Nanobody variants against a Micrococcaceae RelE/ParE family toxin

The target is a type II toxin-antitoxin system RelE/ParE family toxin from Micrococcaceae.

Target sequence: MTSLRVVTTKQADADINAATDHYVAQGNTKAALGFVDTLEEAKTLLSKHPHLGSLRFAIELNIAEIRAFTLQRFPYIIFYSLFADTIRIHRVLHTARDIPPRFLEN

Starting nanobody, numbered sequentially along the chain: EVQLVESGGGLVQPGGSLRLSCAASGFLILVSSMSWVRQAPGKGLEWIGRITTKGDTDYNPSLESLVTISRDNSKNTLYLQMNSLRAEDTATYYCARAYLFADRYYSPDSMDVWGQGTTVTVSS

Predicted starting complex, target first:
């Protein structure tokens, strides 16, 4: 069985660390651990089912093929694209945010 | 503020052992991917190994028999145990926090927080 390769941009890496640091700063170690576990699960799921993410934001952002996958139990969305055999995670953003332009200006 | 502070370096005889410590503040090692990296005088950075959020370790194959990485989550501290030290192990040793999902986790480009380093000198 083949799973697609999943890679992250520098911005996505920073987003993930910022989110975990946020939960730790609030004294919520269980949420920080849960967030990491949920991200690992989402990464695995997307590697096997790359089209699960919604194209809803692609029209709004005028970016073809940008997909959005909402994490279970955490208020974050993974924004990613699919190129050949590779999934590229561009951002992991809090659902209350509307920050697609930064995602584009990479 | 996110910080890493290494300690435990110094002068050691060939064949000796040394344990380096890396104290983290502003974040938790428990939810982080952490690496040790060294730089010998006049040389580039050499990745030693890492410990993942789940506690699994990966090592540079050339150093695997000489080093052990561990952590104490209650003290928020990362450790590097080094054995059978030789003159070529003389270097500044850094701990670093790596990005959780970076493909090239052994690359310095995949590390967002660095300590100032602790110097180990192996000499008779």
């Amino acid at each position: 069985m083949t799973s697609l390769r999943v890679v992250t941009t520098k911005q996505a890496d920073a987003d993930i660390n910022a989110a975990t640091d946020h939960y730790v700063a609030q004294g919520n170690t269980k949420a920080a651990l849960g967030f990491v576990d949920t991200l690992e699960e989402a990464k695995t799921l997307l590697s096997k089912h790359p089209h699960l993410g919604s194209l809803r934001f692609a029209i709004e952002l005028n970016i073809a093929e940008i997909r959005a996958f909402t994490l279970q139990r955490f208020p974050y969305i993974i924004f990613y694209s699919l190129f050949a055999d590779t999934i590229r995670i561009h951002r992991v953003l809090h659902t209350a945010r509307d920050i697609p332009p930064r995602f584009l200006e990479n | 503020e996110v910080q890493l502070v290494e300690s435990g370096g110094g002068l050691v005889q060939p064949g000796g052992s040394l344990r380096l410590s890396c104290a983290a503040s502003g974040f938790l090692i428990l939810v982080s991917s952490m690496s040790w990296v060294r730089q010998a005088p006049g040389k580039g950075l050499e990745w030693i190994g890492r410990i993942t959020t789940k506690g699994d370790t990966d090592y540079n194959p050339s150093l695997e028999s000489l080093v052990t990485i561990s952590r104490d989550n209650s003290k928020n501290t990362l450790y590097l145990q080094m054995n059978s030290l030789r003159a070529e192990d003389t270097a500044t040793y850094y701990c670093a926090r790596a990005y959780l999902f970076a493909d090239r986790y052994y690359s310095p480009d995949s590390m967002d927080v660095w300590g100032q380093g602790t110097t180990v000198t192996v000499s008779s």

All structures and outcomes described here come from computation, and none was measured experimentally.

1. The first mutant combines L28G and R97D. In the starting binder, Leu28 of CDR1 rests on target Val24 and Thr29, and Arg97 of CDR3 forms a salt bridge with target Asp21. The mutant greatly underperforms in silico, so the start remains the working design. No reliable binding pose emerges, plausibly because glycine removes packing while aspartate faces a like charge.

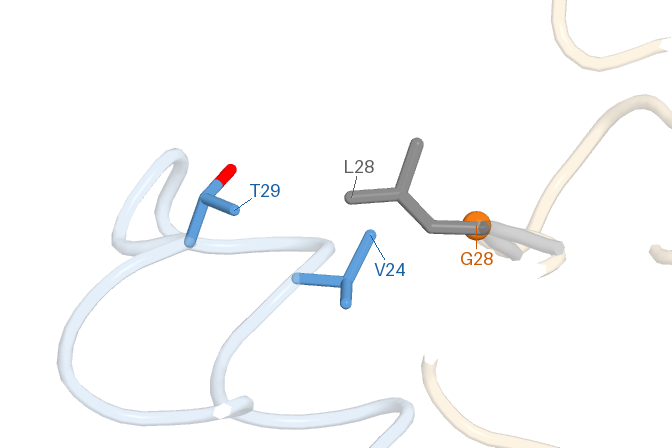
L28G laid onto the earlier pose near target Val24 and Thr29, with the old side chain gray, the new residue orange and target residues blue. Dashes in these pictures mark polar contacts in a single prediction; only those that persist from model to model count as bonds in the text.

2. F101Y and D109S alter CDR3, where Phe101 lies against target Ile16, Leu39, Glu40 and Lys43, and Asp109 makes a backbone hydrogen bond to target Lys10. Computed performance is about level, and neither change is kept. Tyr101 retains the packing and adds a hydrogen bond to Glu40, while Ser109 preserves the backbone bond.

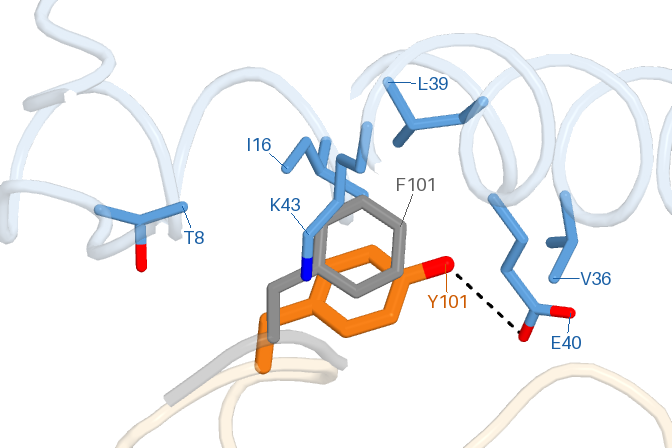
F101Y among target Ile16, Leu39, Glu40 and Lys43.

3. L28Q and R97K replace the leucine on target Val24 and Thr29 and the arginine paired with target Asp21. The mutant roughly matches the working design and is set aside. In a shifted pose, Lys97 has no steady partner, but Gln28 touches Val24 and hydrogen-bonds to Asp21. New CDR1 contacts with target Asn17, Thr20 and Thr29 may offset the loss of CDR3 packing against target Ile16.

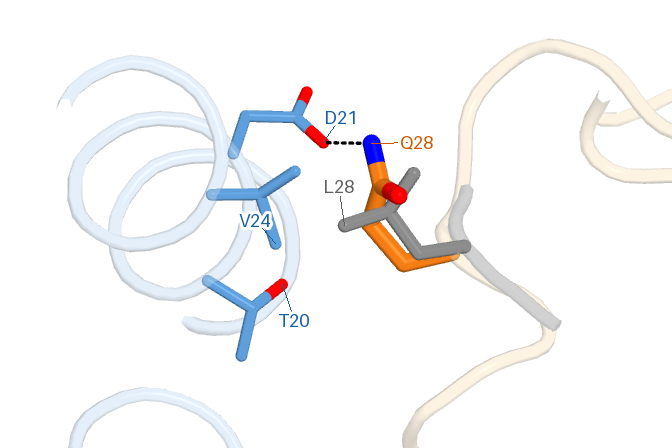
L28Q near target Thr20, Asp21 and Val24, with the old binder laid onto the new pose.

4. L30W changes a CDR1 leucine that contacts target Leu33, and A102Q a CDR3 alanine that grazes target Thr8 and Asp13. The pair underperforms in silico and is dropped. The complex cannot be modelled confidently; either larger side chain may crowd its site.

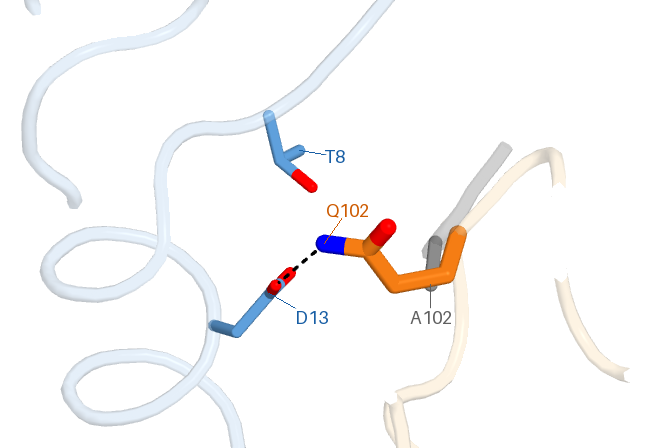
A102Q beside target Thr8 and Asp13.

5. F101H replaces the ring lying on target Ile16, Leu39, Glu40 and Lys43, while S110W replaces a CDR3 serine that brushes target Lys10. This mutant underperforms by a wide margin and is discarded. Its placement is uncertain. Histidine may be too polar for the patch, or tryptophan too bulky beside Lys10.

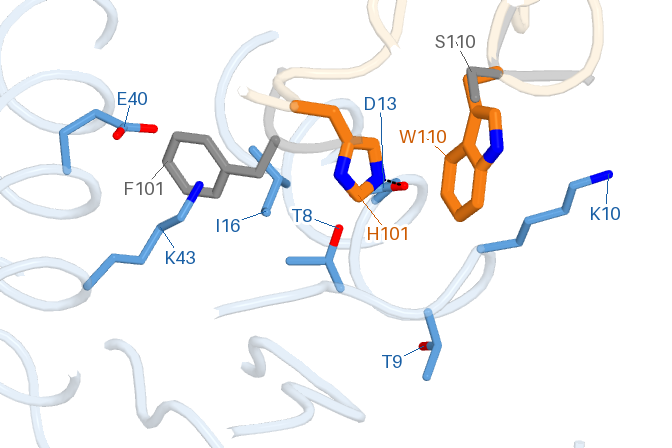
F101H and S110W near target Lys10, Ile16, Glu40 and Lys43.

6. T53H changes a CDR2 threonine that only just reaches target Val36. It outperforms the working design in silico and is carried forward. His53 lies against Val36 and hydrogen-bonds to target Glu40, and binder Leu100 also gains contact with Val36. The longer, polar side chain probably reaches a carboxylate that threonine cannot.

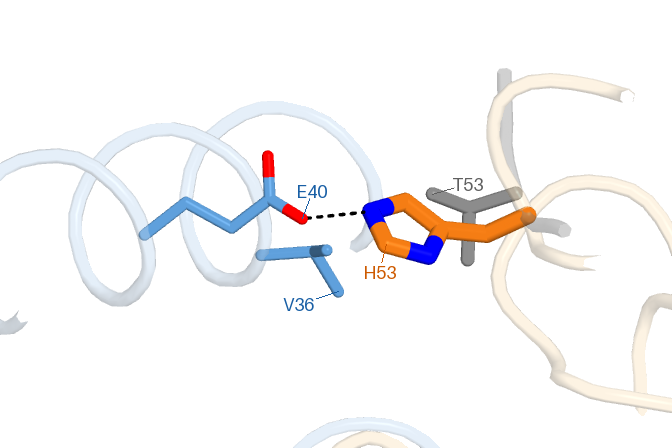
T53H beside target Val36 and Glu40.

7. K54S and R97L remove two positive charges: Lys54 of CDR2, now paired with target Glu40 (initially target Asp37), and Arg97, which touches target Asn17 and pairs with target Asp21. The mutant underperforms severely and is rejected. No dependable pose is found, suggesting that this acidic surface needs at least one of these salt bridges.

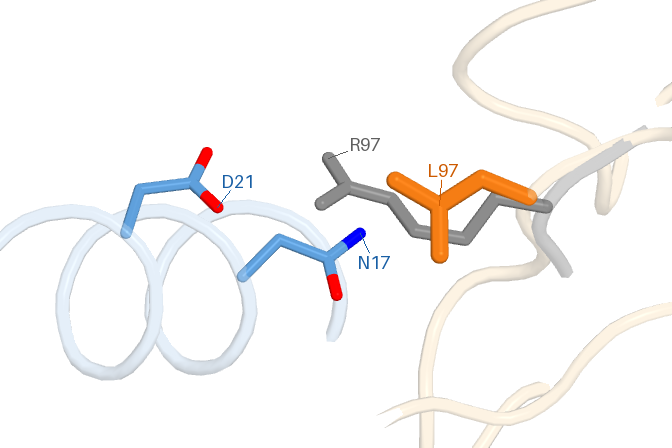
R97L beside target Asn17 and Asp21.

8. F101Y is combined with D103E in CDR3. Phe101 contacts target Ile16, Leu39, Glu40 and Lys43, and Asp103 pairs with target Arg5. Outperforming in silico, this mutant becomes the working design. Tyr101 adds a hydrogen bond to Glu40, and Glu103 keeps the salt bridge while reaching target Val7. Binder Tyr99 gains target Ala14, though His53 loses its packing against target Val36. Since F101Y gives no gain in mutant 2, the longer acid may matter, but neither change is tested alone.

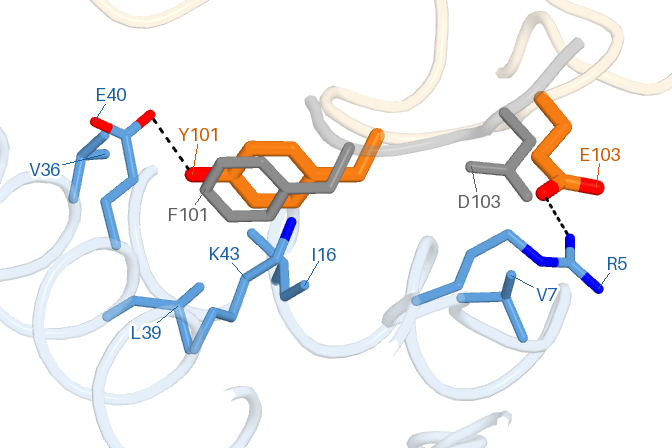
F101Y and D103E with target Arg5, Val7, Ile16 and Glu40.

9. V31S and A102S introduce serines at a CDR1 valine on target Leu33 and at the alanine near target Thr8 and Asp13. Performance is essentially unchanged, and the working design stands. Both serines make only glancing contact. New packing of binder Leu28 with Leu33 and binder Tyr101 with Thr8 may compensate.

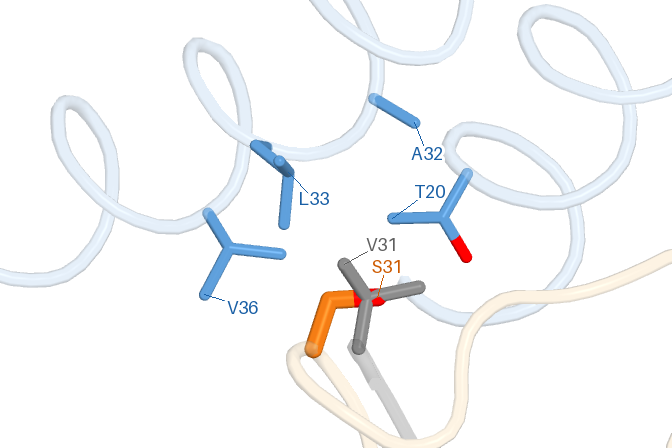
V31S among target Thr20, Ala32, Leu33 and Val36.

10. Y101R replaces the tyrosine that covers target Ile16, Leu39, Glu40 and Lys43 and hydrogen-bonds to Glu40. In silico it underperforms heavily and is not kept. No trustworthy pose results, probably because a flexible, charged chain substitutes poorly for a ring on this partly nonpolar patch.

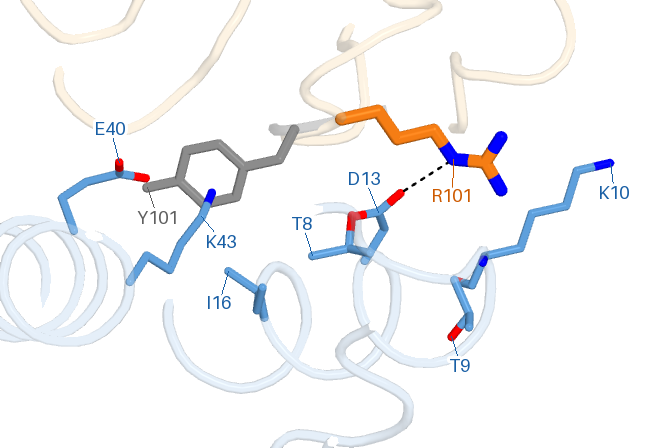
Y101R near target Thr8, Ile16, Glu40 and Lys43.

11. L28V shortens the residue on target Val24 and Thr29, and A98G trims a CDR3 alanine that skims target Asn17. The mutant outperforms the working design in silico and replaces it. Val28 holds both contacts, and Gly98 makes a backbone hydrogen bond to Asn17. Binder Val31 gains target Val36, Tyr101 trades target Leu39 for Thr8, and Tyr99 leaves target Lys10. Losing the methyl group may let the loop settle closer, although the two changes are not separated.

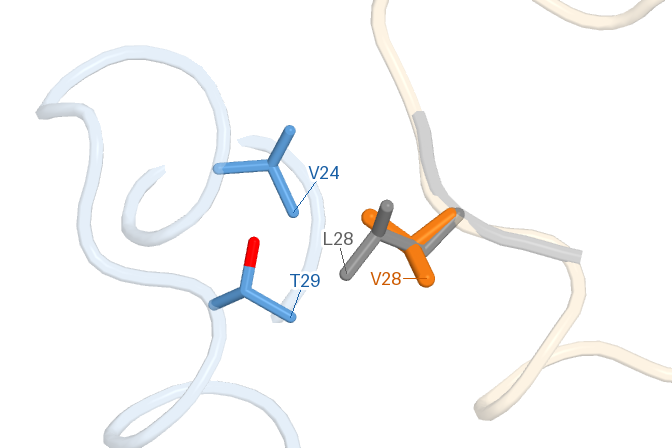
L28V beside target Val24 and Thr29.

12. Y101R is applied to the new working design, whose tyrosine touches target Thr8, Ile16, Glu40 and Lys43 and hydrogen-bonds to Glu40. It greatly underperforms and is dropped. Arg101 forms a salt bridge with Glu40 and a backbone bond to Thr8, but leaves Ile16 and sits near the like charge of Lys43. Binder His53 and Lys54 lose Glu40, and Asp109 loses target Lys10, so the new salt bridge seems to cost more than it supplies.

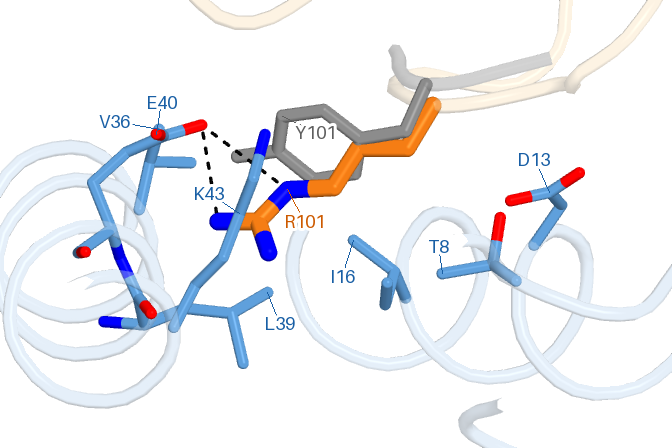
Y101R among target Thr8, Ile16, Glu40 and Lys43.

13. L100K and D109S change the CDR3 leucine on target Val36 and the aspartate whose backbone bonds to target Lys10. The pair underperforms sharply in silico and is discarded. Both contacts persist and Lys100 hydrogen-bonds to target Asn17, but binder Val31 loses target Thr20 and Tyr101 loses target Lys43. As D109S is tolerated in mutant 2, a charge in a nonpolar site is the likelier cause.

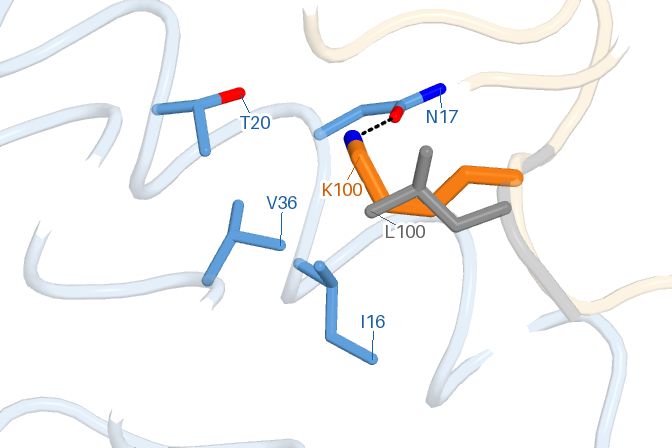
L100K among target Ile16, Asn17, Thr20 and Val36.

14. V31I enlarges the valine lying on target Thr20, Leu33 and Val36. The result is on a par with the working design, which is retained. Ile31 adds target Ala32, but binder Val28 and Leu30 lose their packing, so the extra bulk appears merely to redistribute contact.

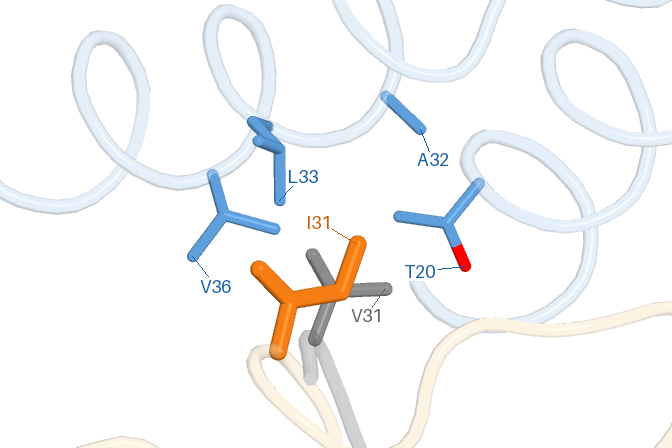
V31I among target Thr20, Ala32, Leu33 and Val36.

15. A102N and D112T alter CDR3, where Ala102 lightly touches target Thr8 and Asp13, and Asp112 hydrogen-bonds to target Asn17. The mutant underperforms by a large margin and is rejected. Asn102 bonds to Asp13, while Thr112 scarcely reaches Asn17. Binder Asp109 loses target Lys10 and Val28 loses target Thr29, which may reflect displaced loops.

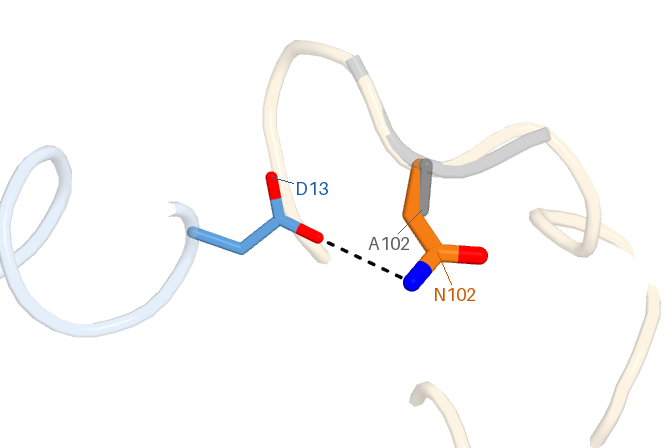
A102N beside target Asp13.

16. D112G removes the side chain bonded to target Asn17. It neither outperforms nor underperforms appreciably and is not adopted. Gly112 has no stable contact, while binder Tyr99 now lies against Asn17. The hydrogen bond seems dispensable, so its loss alone is unlikely to explain mutant 15.

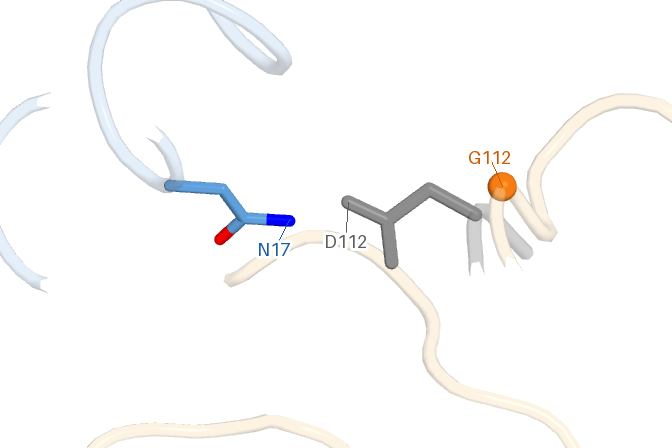
D112G beside target Asn17.

17. G26Y replaces a CDR1 glycine at the edge of target Asp21 and Val24, and L100D the leucine on target Val36. Together they underperform drastically in silico, and neither is kept. The binder cannot be placed reliably. A charge at position 100 is again a plausible cause, though the tyrosine may also clash.

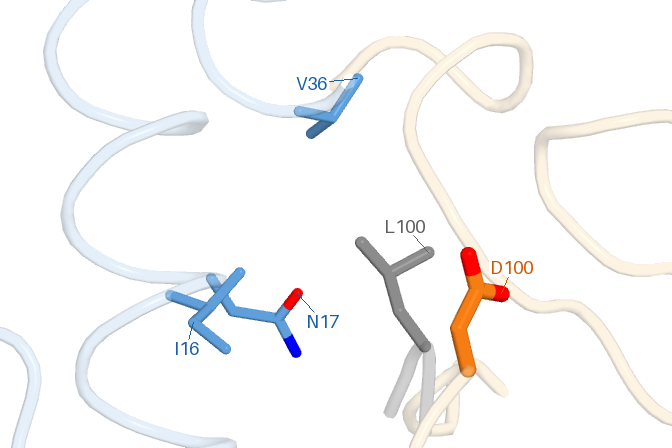
L100D near target Ile16, Asn17 and Val36.

18. V31N puts an amide in place of the valine contacting target Thr20, Leu33 and Val36. It underperforms, leaving the working design unchanged. Asn31 keeps Leu33 and Val36 and bonds to the backbone of target Ala32, while binder Val28 loses its packing. The contacts do not settle the cause, since serine is tolerated here and V31I also dislodges Val28.

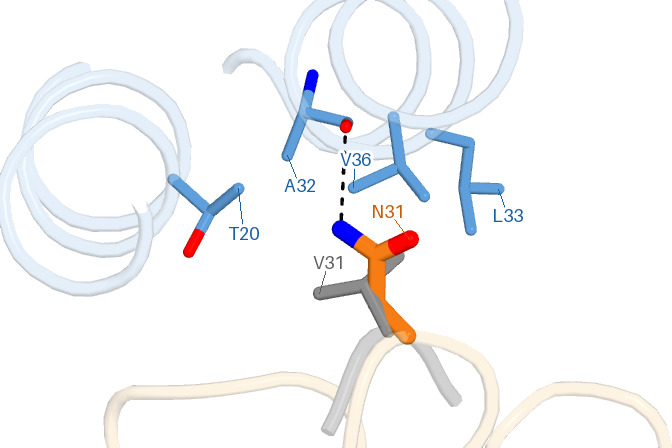
V31N among target Thr20, Ala32, Leu33 and Val36.

The best design is mutant 11, which carries L28V, T53H, A98G, F101Y and D103E. It far outperforms the start in silico, and its interface is predicted with confidence.

Final sequence: EVQLVESGGGLVQPGGSLRLSCAASGFVILVSSMSWVRQAPGKGLEWIGRITHKGDTDYNPSLESLVTISRDNSKNTLYLQMNSLRAEDTATYYCARGYLYAERYYSPDSMDVWGQGTTVTVSS

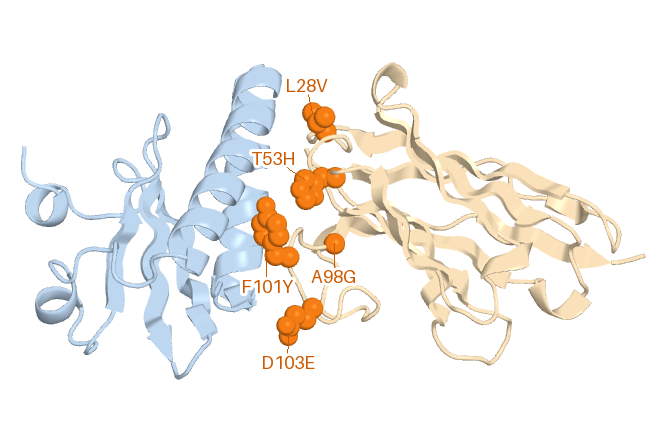
The final complex, with the target pale blue, the binder pale orange and side chains that differ from the start as orange spheres.

The predictions favor a binder that covers the target's helices with nonpolar side chains and complements the nearby charges. In CDR3, this means an aromatic ring at 101 against target Ile16, Glu40 and Lys43, and leucine at 100 on target Val36. Around them, the best design has Arg97 paired with target Asp21, Glu103 paired with target Arg5, and backbone bonds from Gly98 to target Asn17 and from position 109 to target Lys10. In CDR2, His53 and Lys54 both engage target Glu40. In CDR1, modest aliphatic residues at 28, 30 and 31 suit target Val24, Thr29 and Leu33, with some latitude at 28 and 31. The side chain at binder position 112 appears optional.

The predictions disfavor arginine at 101 and asparagine at 31. On the less direct evidence of paired changes, they also disfavor a charge at 100, histidine at 101, loss of the positive charge at 97, and residues larger than serine at 102. An added hydrogen bond or salt bridge is not expected to strengthen binding if it displaces the contacts around it.